Interviewer: The target is the flagellar protein FliT from Pseudomonas.

Target sequence: MSALHQIAHTCHALNEALEARDWVTIGQLDLGCRALVDEALVADQEDATALKANLEALMAVYRQLIDVASDERQSLVAEMSNINQAKQATKVYHLFS

Starting binder: MSIKETLKILIKIYSFLIVLIKIYLILFPDDDEEKRKELEEMAKQVKEKGEEVKELLEEAEKQ

The predicted pose of the binder on its target:
């Protein structure tokens, strides 16, 4: 199975994991996806049209992952930020300023 | 799933989306200007969100 076919399969798996809100599986698929994209870039097979379509599908899935994660975790992240407002200012100062 | 684990996954996802956008723009530079602007804006927004998440993760790891 070519890297391009594996990328398409990975896009479907990411969509399924997102629907199930299975962030552990999403993280595992992300790791594999990086290797597949590297393979597809060095494997000259190309079908540039298929590579373009696969990259577009990946970008669309990744945008959706970010949107869903932002919505579902925003209340938890905001709660954590409220507790750490004084600490966050100190730590930001420590890290860069 | 803990907040720390979620933040770690988000950082990886933000980072790879930025990489995908850059690869796409390098490989397919002849796309129309509207799509290029959209992708550049998305990369900028994702980078800003990723920096916020990194700060939150660092805060969470020190507690």
């Amino acid at each position: 199975m070519s890297a391009l076919h594996q990328i398409a399969h990975t896009c479907h798996a990411l969509n399924e994991a997102l629907e199930a809100r299975d962030w552990v599986t999403i993280g595992q698929l992300d790791l594999g996806c990086r290797a597949l994209v590297d393979e597809a870039l060095v494997a000259d097979q190309e079908d540039a049209t298929a590579l373009k379509a696969n990259l577009e599908a990946l970008m669309a899935v990744y945008r959706q992952l970010i949107d869903v994660a932002s919505d579902e975790r925003q209340s938890l992240v905001a709660e954590m930020s409220n507790i750490n407002q004084a600490k966050q200012a100190t730590k930001v100062y420590h890290l860069f300023s | 799933m803990s907040i720390k684990e979620t933040l770690k996954i988000l950082i990886k996802i933000y980072s790879f989306l930025i990489v995908l956008i850059k690869i796409y723009l390098i490989l397919f530079p002849d796309d129309d200007e509207e799509k290029r602007k959209e992708l550049e804006e998305m990369a900028k927004q994702v980078k800003e969100k990723g920096e916020e998440v990194k700060e939150l993760l660092e805060e969470a790891e020190k507690q």

Designer: The structures are computed, and each binding outcome is estimated from their interfaces rather than measured.

Interviewer: The first candidate puts Y14F+Y24F+K62E into the binder. What do those positions touch, and what happens?

Designer: Y14 lies against target I66, Y24 meets target K52, L55, E56 and M59, and K62 has no lasting contact. The candidate is predicted to bind about as tightly as the start, which remains the working design. Both new rings keep their neighbours, so the hydrogen bond lost between binder Y24 and target E56 seems dispensable.

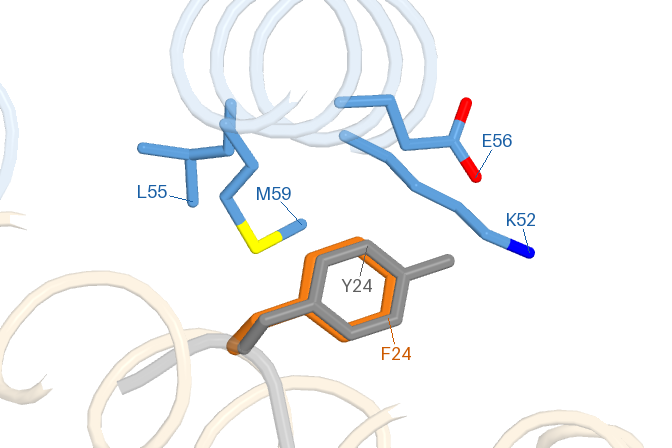
Y24F beside target K52, L55, E56 and M59, with the old side chain gray, the new one orange and the target's residues blue. Dashes in these pictures mark polar contacts in a single prediction; the text goes by what most predictions agree on, which may be fewer bonds.

Interviewer: What about L17T+I23V+L56I?

Designer: L17 sits among target M59, Y62, R63 and I66, I23 meets target L41, and L56 grazes target M80 and Q88. Predicted binding is essentially unchanged, so nothing is kept. T17 retains target Y62 and I66, V23 still reaches L41, and I56 brushes target R73. Apparently enough packing survives.

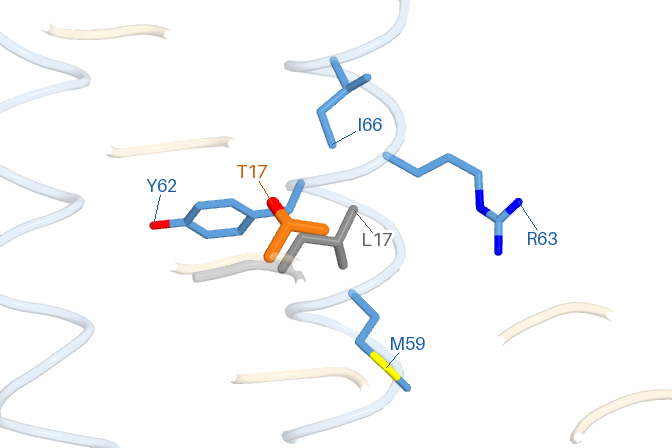
L17T with target M59, Y62, R63 and I66.

Interviewer: And K12R+Y24H+L56I?

Designer: K12 has a backbone hydrogen bond to target R34, and Y24 and L56 sit as before. Expected affinity stays level, and the working design stands. R12 forms a salt bridge with target D30 and contacts G27 and L31, while H24 still bonds to target E56 but leaves L55. Gains and losses may cancel.

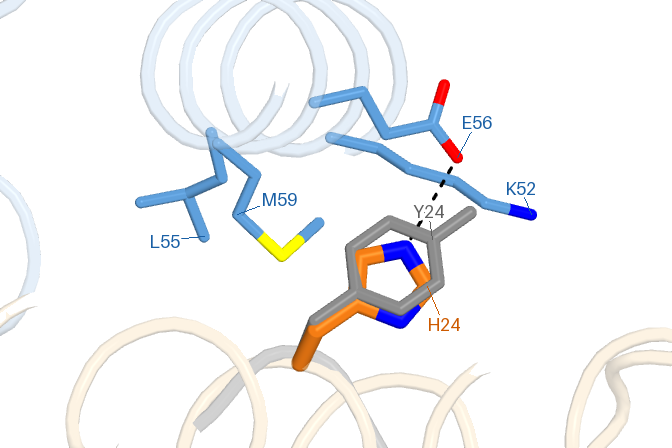
Y24H with target K52, L55, E56 and M59.

Interviewer: How does F16P+L17M+L20K fare?

Designer: These share the binder's first helix. Flanking L17, F16 covers target C33, R34, V37 and Y62, and L20 covers target V37, L58, M59 and Y62. The candidate is predicted to bind far more weakly and is dropped. The binder shifts, with P16 and K20 at target R34 and M17 touching only target Y62. Proline probably disturbs the helix, and lysine's charge is ill suited to a greasy patch.

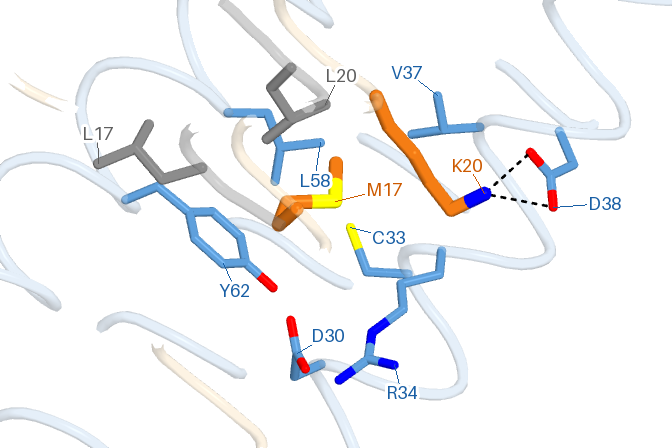
L20K+L17M with target residues including R34, V37, L58 and Y62.

Interviewer: What comes of K35R+E55I+E58Y?

Designer: On the binder's second helix, K35 forms a salt bridge with target E56, while neither glutamate has a steady partner. Modelled binding hardly moves, and none is adopted. R35 only skims target E56 and M59, and the other two stay unengaged. A new bridge from binder E52 to target R73 may compensate.

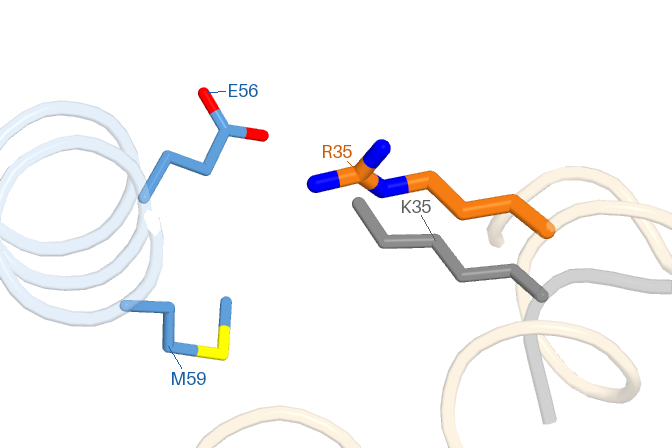
K35R with target E56 and M59.

Interviewer: Next is Y14A+Y24F+K49E.

Designer: Y14 rests on target I66, Y24 bonds to target E56, and K49 just reaches target S70. This candidate is predicted to bind more tightly and becomes the working design. A14 has little contact, F24 keeps its packing, E49 forms a salt bridge with target R63, and binder L56 settles against target R73. Since Y24F also appeared in a neutral candidate, the charge reversal or the smaller residue at 14 is the likelier cause, though neither is isolated.

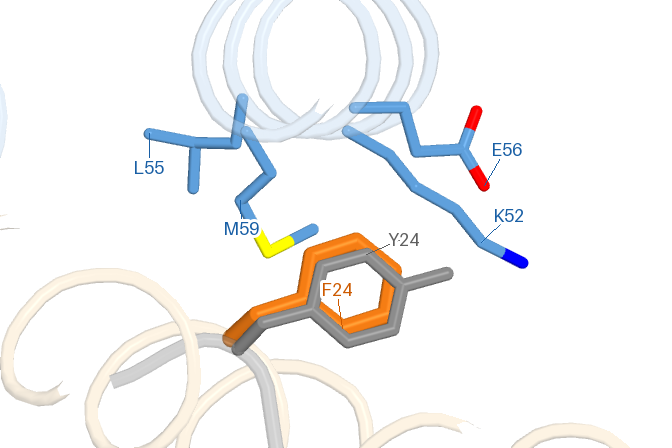
Y24F with target K52, L55, E56 and M59.

Interviewer: From there, what does K8T+L17Y+F24Y do?

Designer: K8 has no regular partner, L17 touches target M59, Y62 and R63, and F24 spans target K52, L55, E56 and M59. The result is predicted to bind more weakly and is set aside. Y24 regains the bond to target E56 and Y17 adds target I66, but binder E49 loses its bridge and binder L39 leaves target M59. The bulkier ring at 17 may displace the second helix.

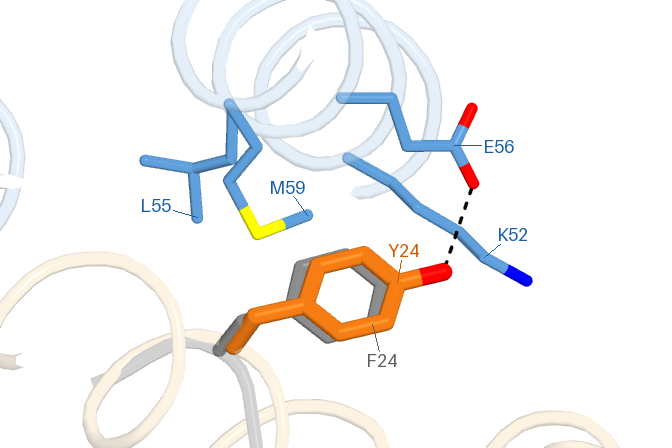
F24Y with target K52, L55, E56 and M59.

Interviewer: What about I9N+I13P+L20Q?

Designer: I9 grazes target W23 and G27, I13 nestles against target Y62, L65 and I66, and L20 fills the patch around target V37 and L58. This one is predicted to bind far more weakly and is discarded. It cannot be placed reliably on the target, so its contacts are unknown. A mid-helix proline and polar replacements for hydrophobic residues plausibly spoil the binding face.

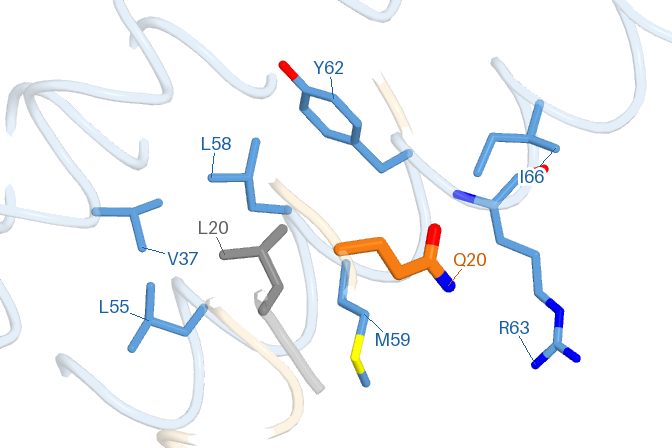
L20Q with target residues including V37, L58, M59 and Y62.

Interviewer: And I3A+L39E+L56Y?

Designer: I3 contacts target L76 and M80, L39 target M59, and L56 target R73 and V77. The candidate is predicted to bind more weakly, so the working design stays. A3 keeps only target L76, Y56 keeps only target V77, and E39 disengages. Thinner packing at both ends of the interface probably adds up.

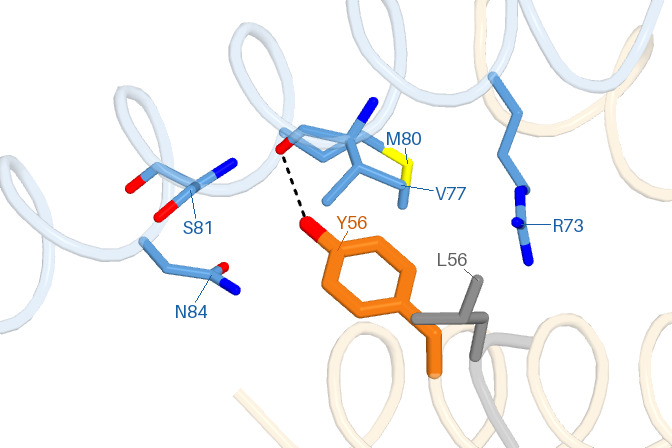
L56Y with target residues including R73, V77 and M80.

Interviewer: How does L10W+I13A+I21M compare?

Designer: L10 meets target W23 and A69, I13 target Y62, L65 and I66, and I21 target M59. It is predicted to bind much more weakly and is not kept. W10 gains hydrogen bonds to target S70 and the I66 backbone but leaves W23. A13 loses target I66, M21 keeps its partner, and binder L20 loses target Y62. A bulky ring beside a shrunken side chain may fit too unevenly for new bonds to compensate.

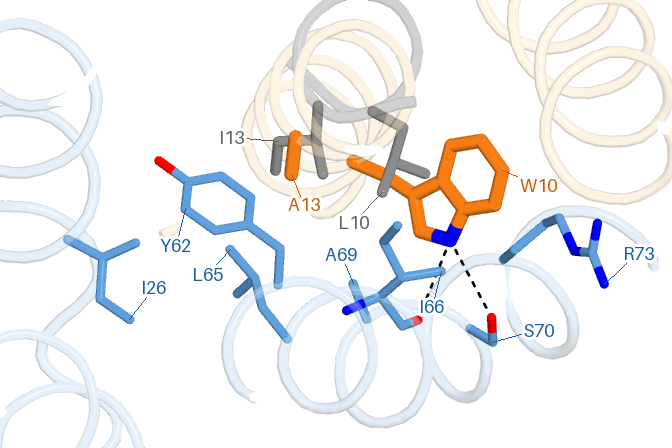
I13A+L10W with target residues including Y62, L65, I66, A69 and S70.

Interviewer: What happens with I9V+I13V+E58A?

Designer: I9 lightly touches target W23 and G27, I13 has those same partners, and E58 has none. Predicted affinity is about the same, and nothing carries forward. V9 rests against target G27, and V13 holds target Y62, L65 and I66. Valine seems to preserve enough of isoleucine's branched, nonpolar shape.

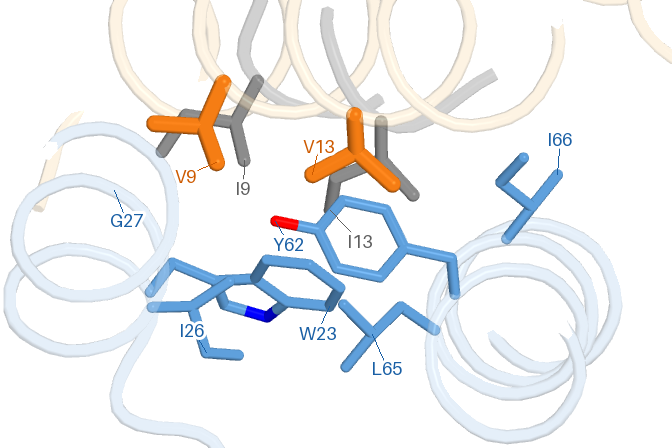
I13V+I9V with target W23, I26, G27, Y62, L65 and I66.

Interviewer: And F16M+F28Y+L56W?

Designer: F16 covers target C33, R34, V37 and Y62, loop residue F28 meets target L51 and K52, and L56 meets target R73 and V77. Computed binding is comparable, leaving the working design in place. M16 keeps all but target V37, Y28 hydrogen-bonds to the backbone of target K52, and W56 retains target R73. Flexible methionine may stand in reasonably for the ring.

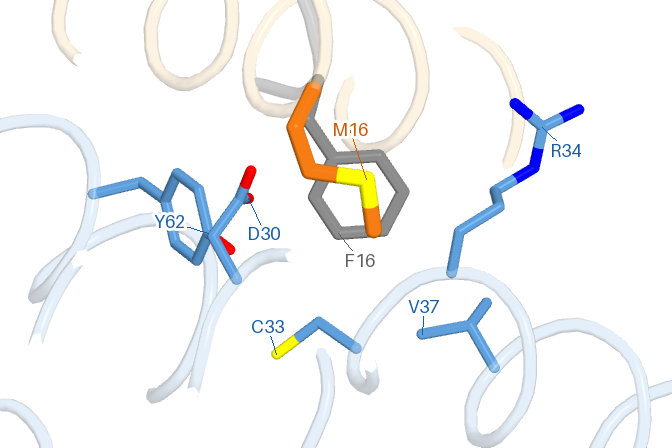
F16M with target D30, C33, R34, V37 and Y62.

Interviewer: What follows from L20W+F24L+F28Y?

Designer: L20 sits among target V37, L58, M59 and Y62, with F24 and F28 further along by target K52. The candidate is predicted to bind far more weakly and is dropped. The binder moves: W20 keeps only target V37 and L58, L24 only target L55 and M59, and Y28 meets target K52 and E56. Tryptophan is probably too large here, although losing the ring at 24 may contribute.

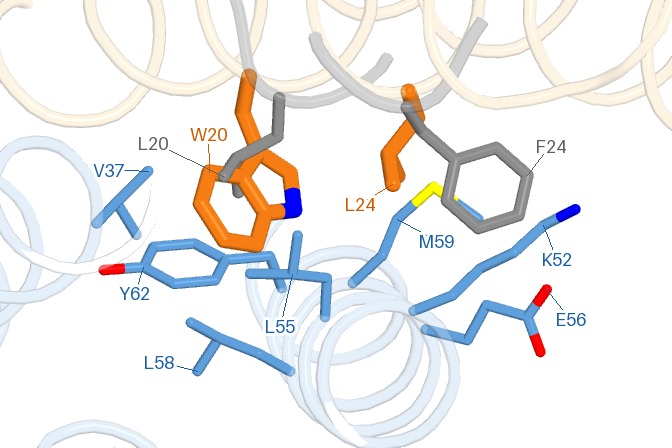
L20W+F24L with target residues including V37, L55, L58, M59 and Y62.

Interviewer: How about L7F+I13N+F16L?

Designer: L7 skims target R73, while I13 and F16 both touch target Y62 and its surroundings. This is predicted to bind more weakly and is left behind. F7 engages target R73 and L76, but N13 loses target L65, L16 loses target V37, and binder L20 leaves target Y62. A polar amide among hydrophobic neighbours is one likely cost.

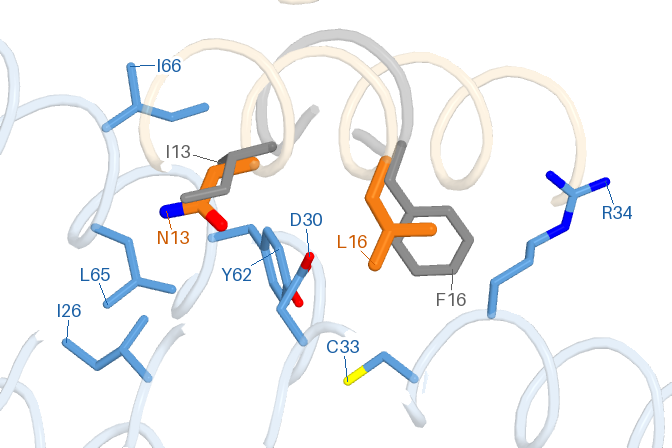
I13N+F16L with target residues including C33, R34, Y62, L65 and I66.

Interviewer: Next is L17I+L20V+D30E.

Designer: Both leucines contact target M59 and Y62, among others, and loop residue D30 brushes target K52. The candidate is predicted to bind more weakly, so it is not adopted. E30 gains a salt bridge to target K52, but V20 reaches only target M59, and binder I17 and E49 lose target R63. As position 17 tolerated threonine, valine's short reach at 20 is the stronger suspect.

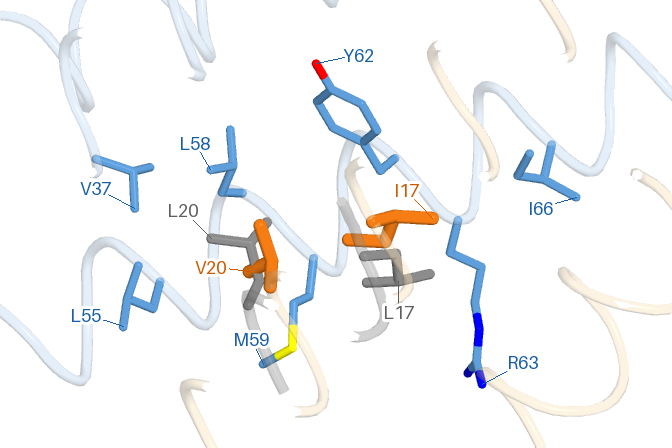
L20V+L17I with target residues including V37, L58, M59, Y62 and R63.

Interviewer: What does I13A+F28L+E49K give?

Designer: I13 lies against target Y62, L65 and I66, F28 against target L51 and K52, and E49 pairs with target R63. It is predicted to bind more weakly, and the working design holds. A13 keeps only target Y62, and L28 loses steady contact. K49 reaches target I66 and bridges to D67, but sits near the positive R63. Lost hydrophobic packing may outweigh the new pairing.

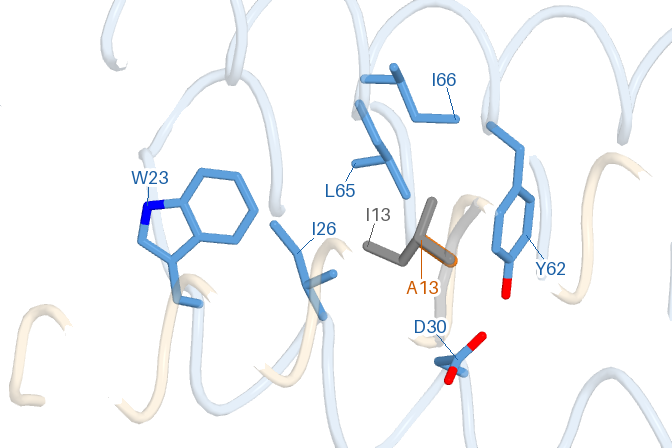
I13A with target residues including Y62, L65 and I66.

Interviewer: And K35Q+Q45R+V46A?

Designer: K35 bridges to target E56 but lies near the like-charged target K52. Q45 has no steady partner, and V46 touches target I66. This candidate is predicted to bind more tightly and becomes the working design. Q35 hydrogen-bonds to target E56, R45 and A46 both contact target I66, and R45 bridges to target D67 despite nearby R63. Binder E49 trades target R63 for R73, and binder I3, L7 and L10 gain contacts. Better charge placement may reseat the helices, but no single substitution can take the credit.

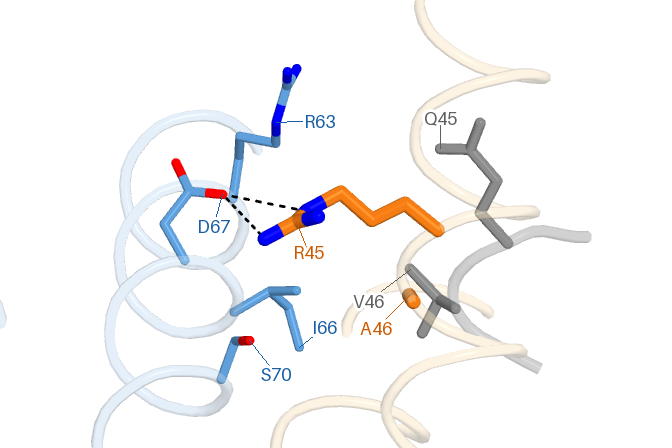
Q45R+V46A with target R63, I66, D67 and S70.

Interviewer: Which design is best overall?

Designer: That one, carrying Y14A+Y24F+K35Q+Q45R+V46A+K49E. It is predicted to bind far more tightly than the start, with a confidently modelled interface.

Final binder: MSIKETLKILIKIASFLIVLIKIFLILFPDDDEEQRKELEEMAKRAKEEGEEVKELLEEAEKQ

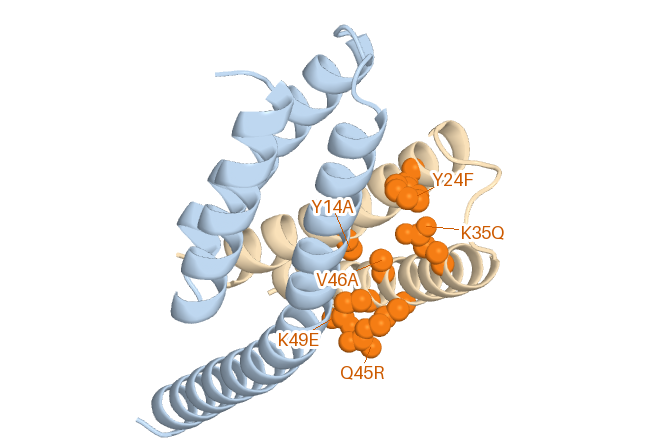
The final complex, with the target pale blue, the binder pale orange and side chains that differ from the start as orange spheres.

Interviewer: What does this target want from a binder?

Designer: The predictions favor an unbroken first helix whose hydrophobic face, binder positions 10, 13, 16, 17, 20 and 24, covers target W23, V37, M59, Y62 and their neighbours. They favor leucine at 10 and 20, isoleucine or valine at 13, phenylalanine or methionine at 16, a modest side chain at 17, and rings at 24 and in the loop at 28. On the second helix, they favor nonpolar contacts at 39 and 56, with glutamine at 35, arginine at 45 and glutamate at 49 facing target E56, D67 and R73 respectively.

They disfavor proline in the first helix, tryptophan at 10, alanine or asparagine at 13, and smaller, much larger or polar residues at 20. Because the substitutions came in groups, each of these preferences is an inference.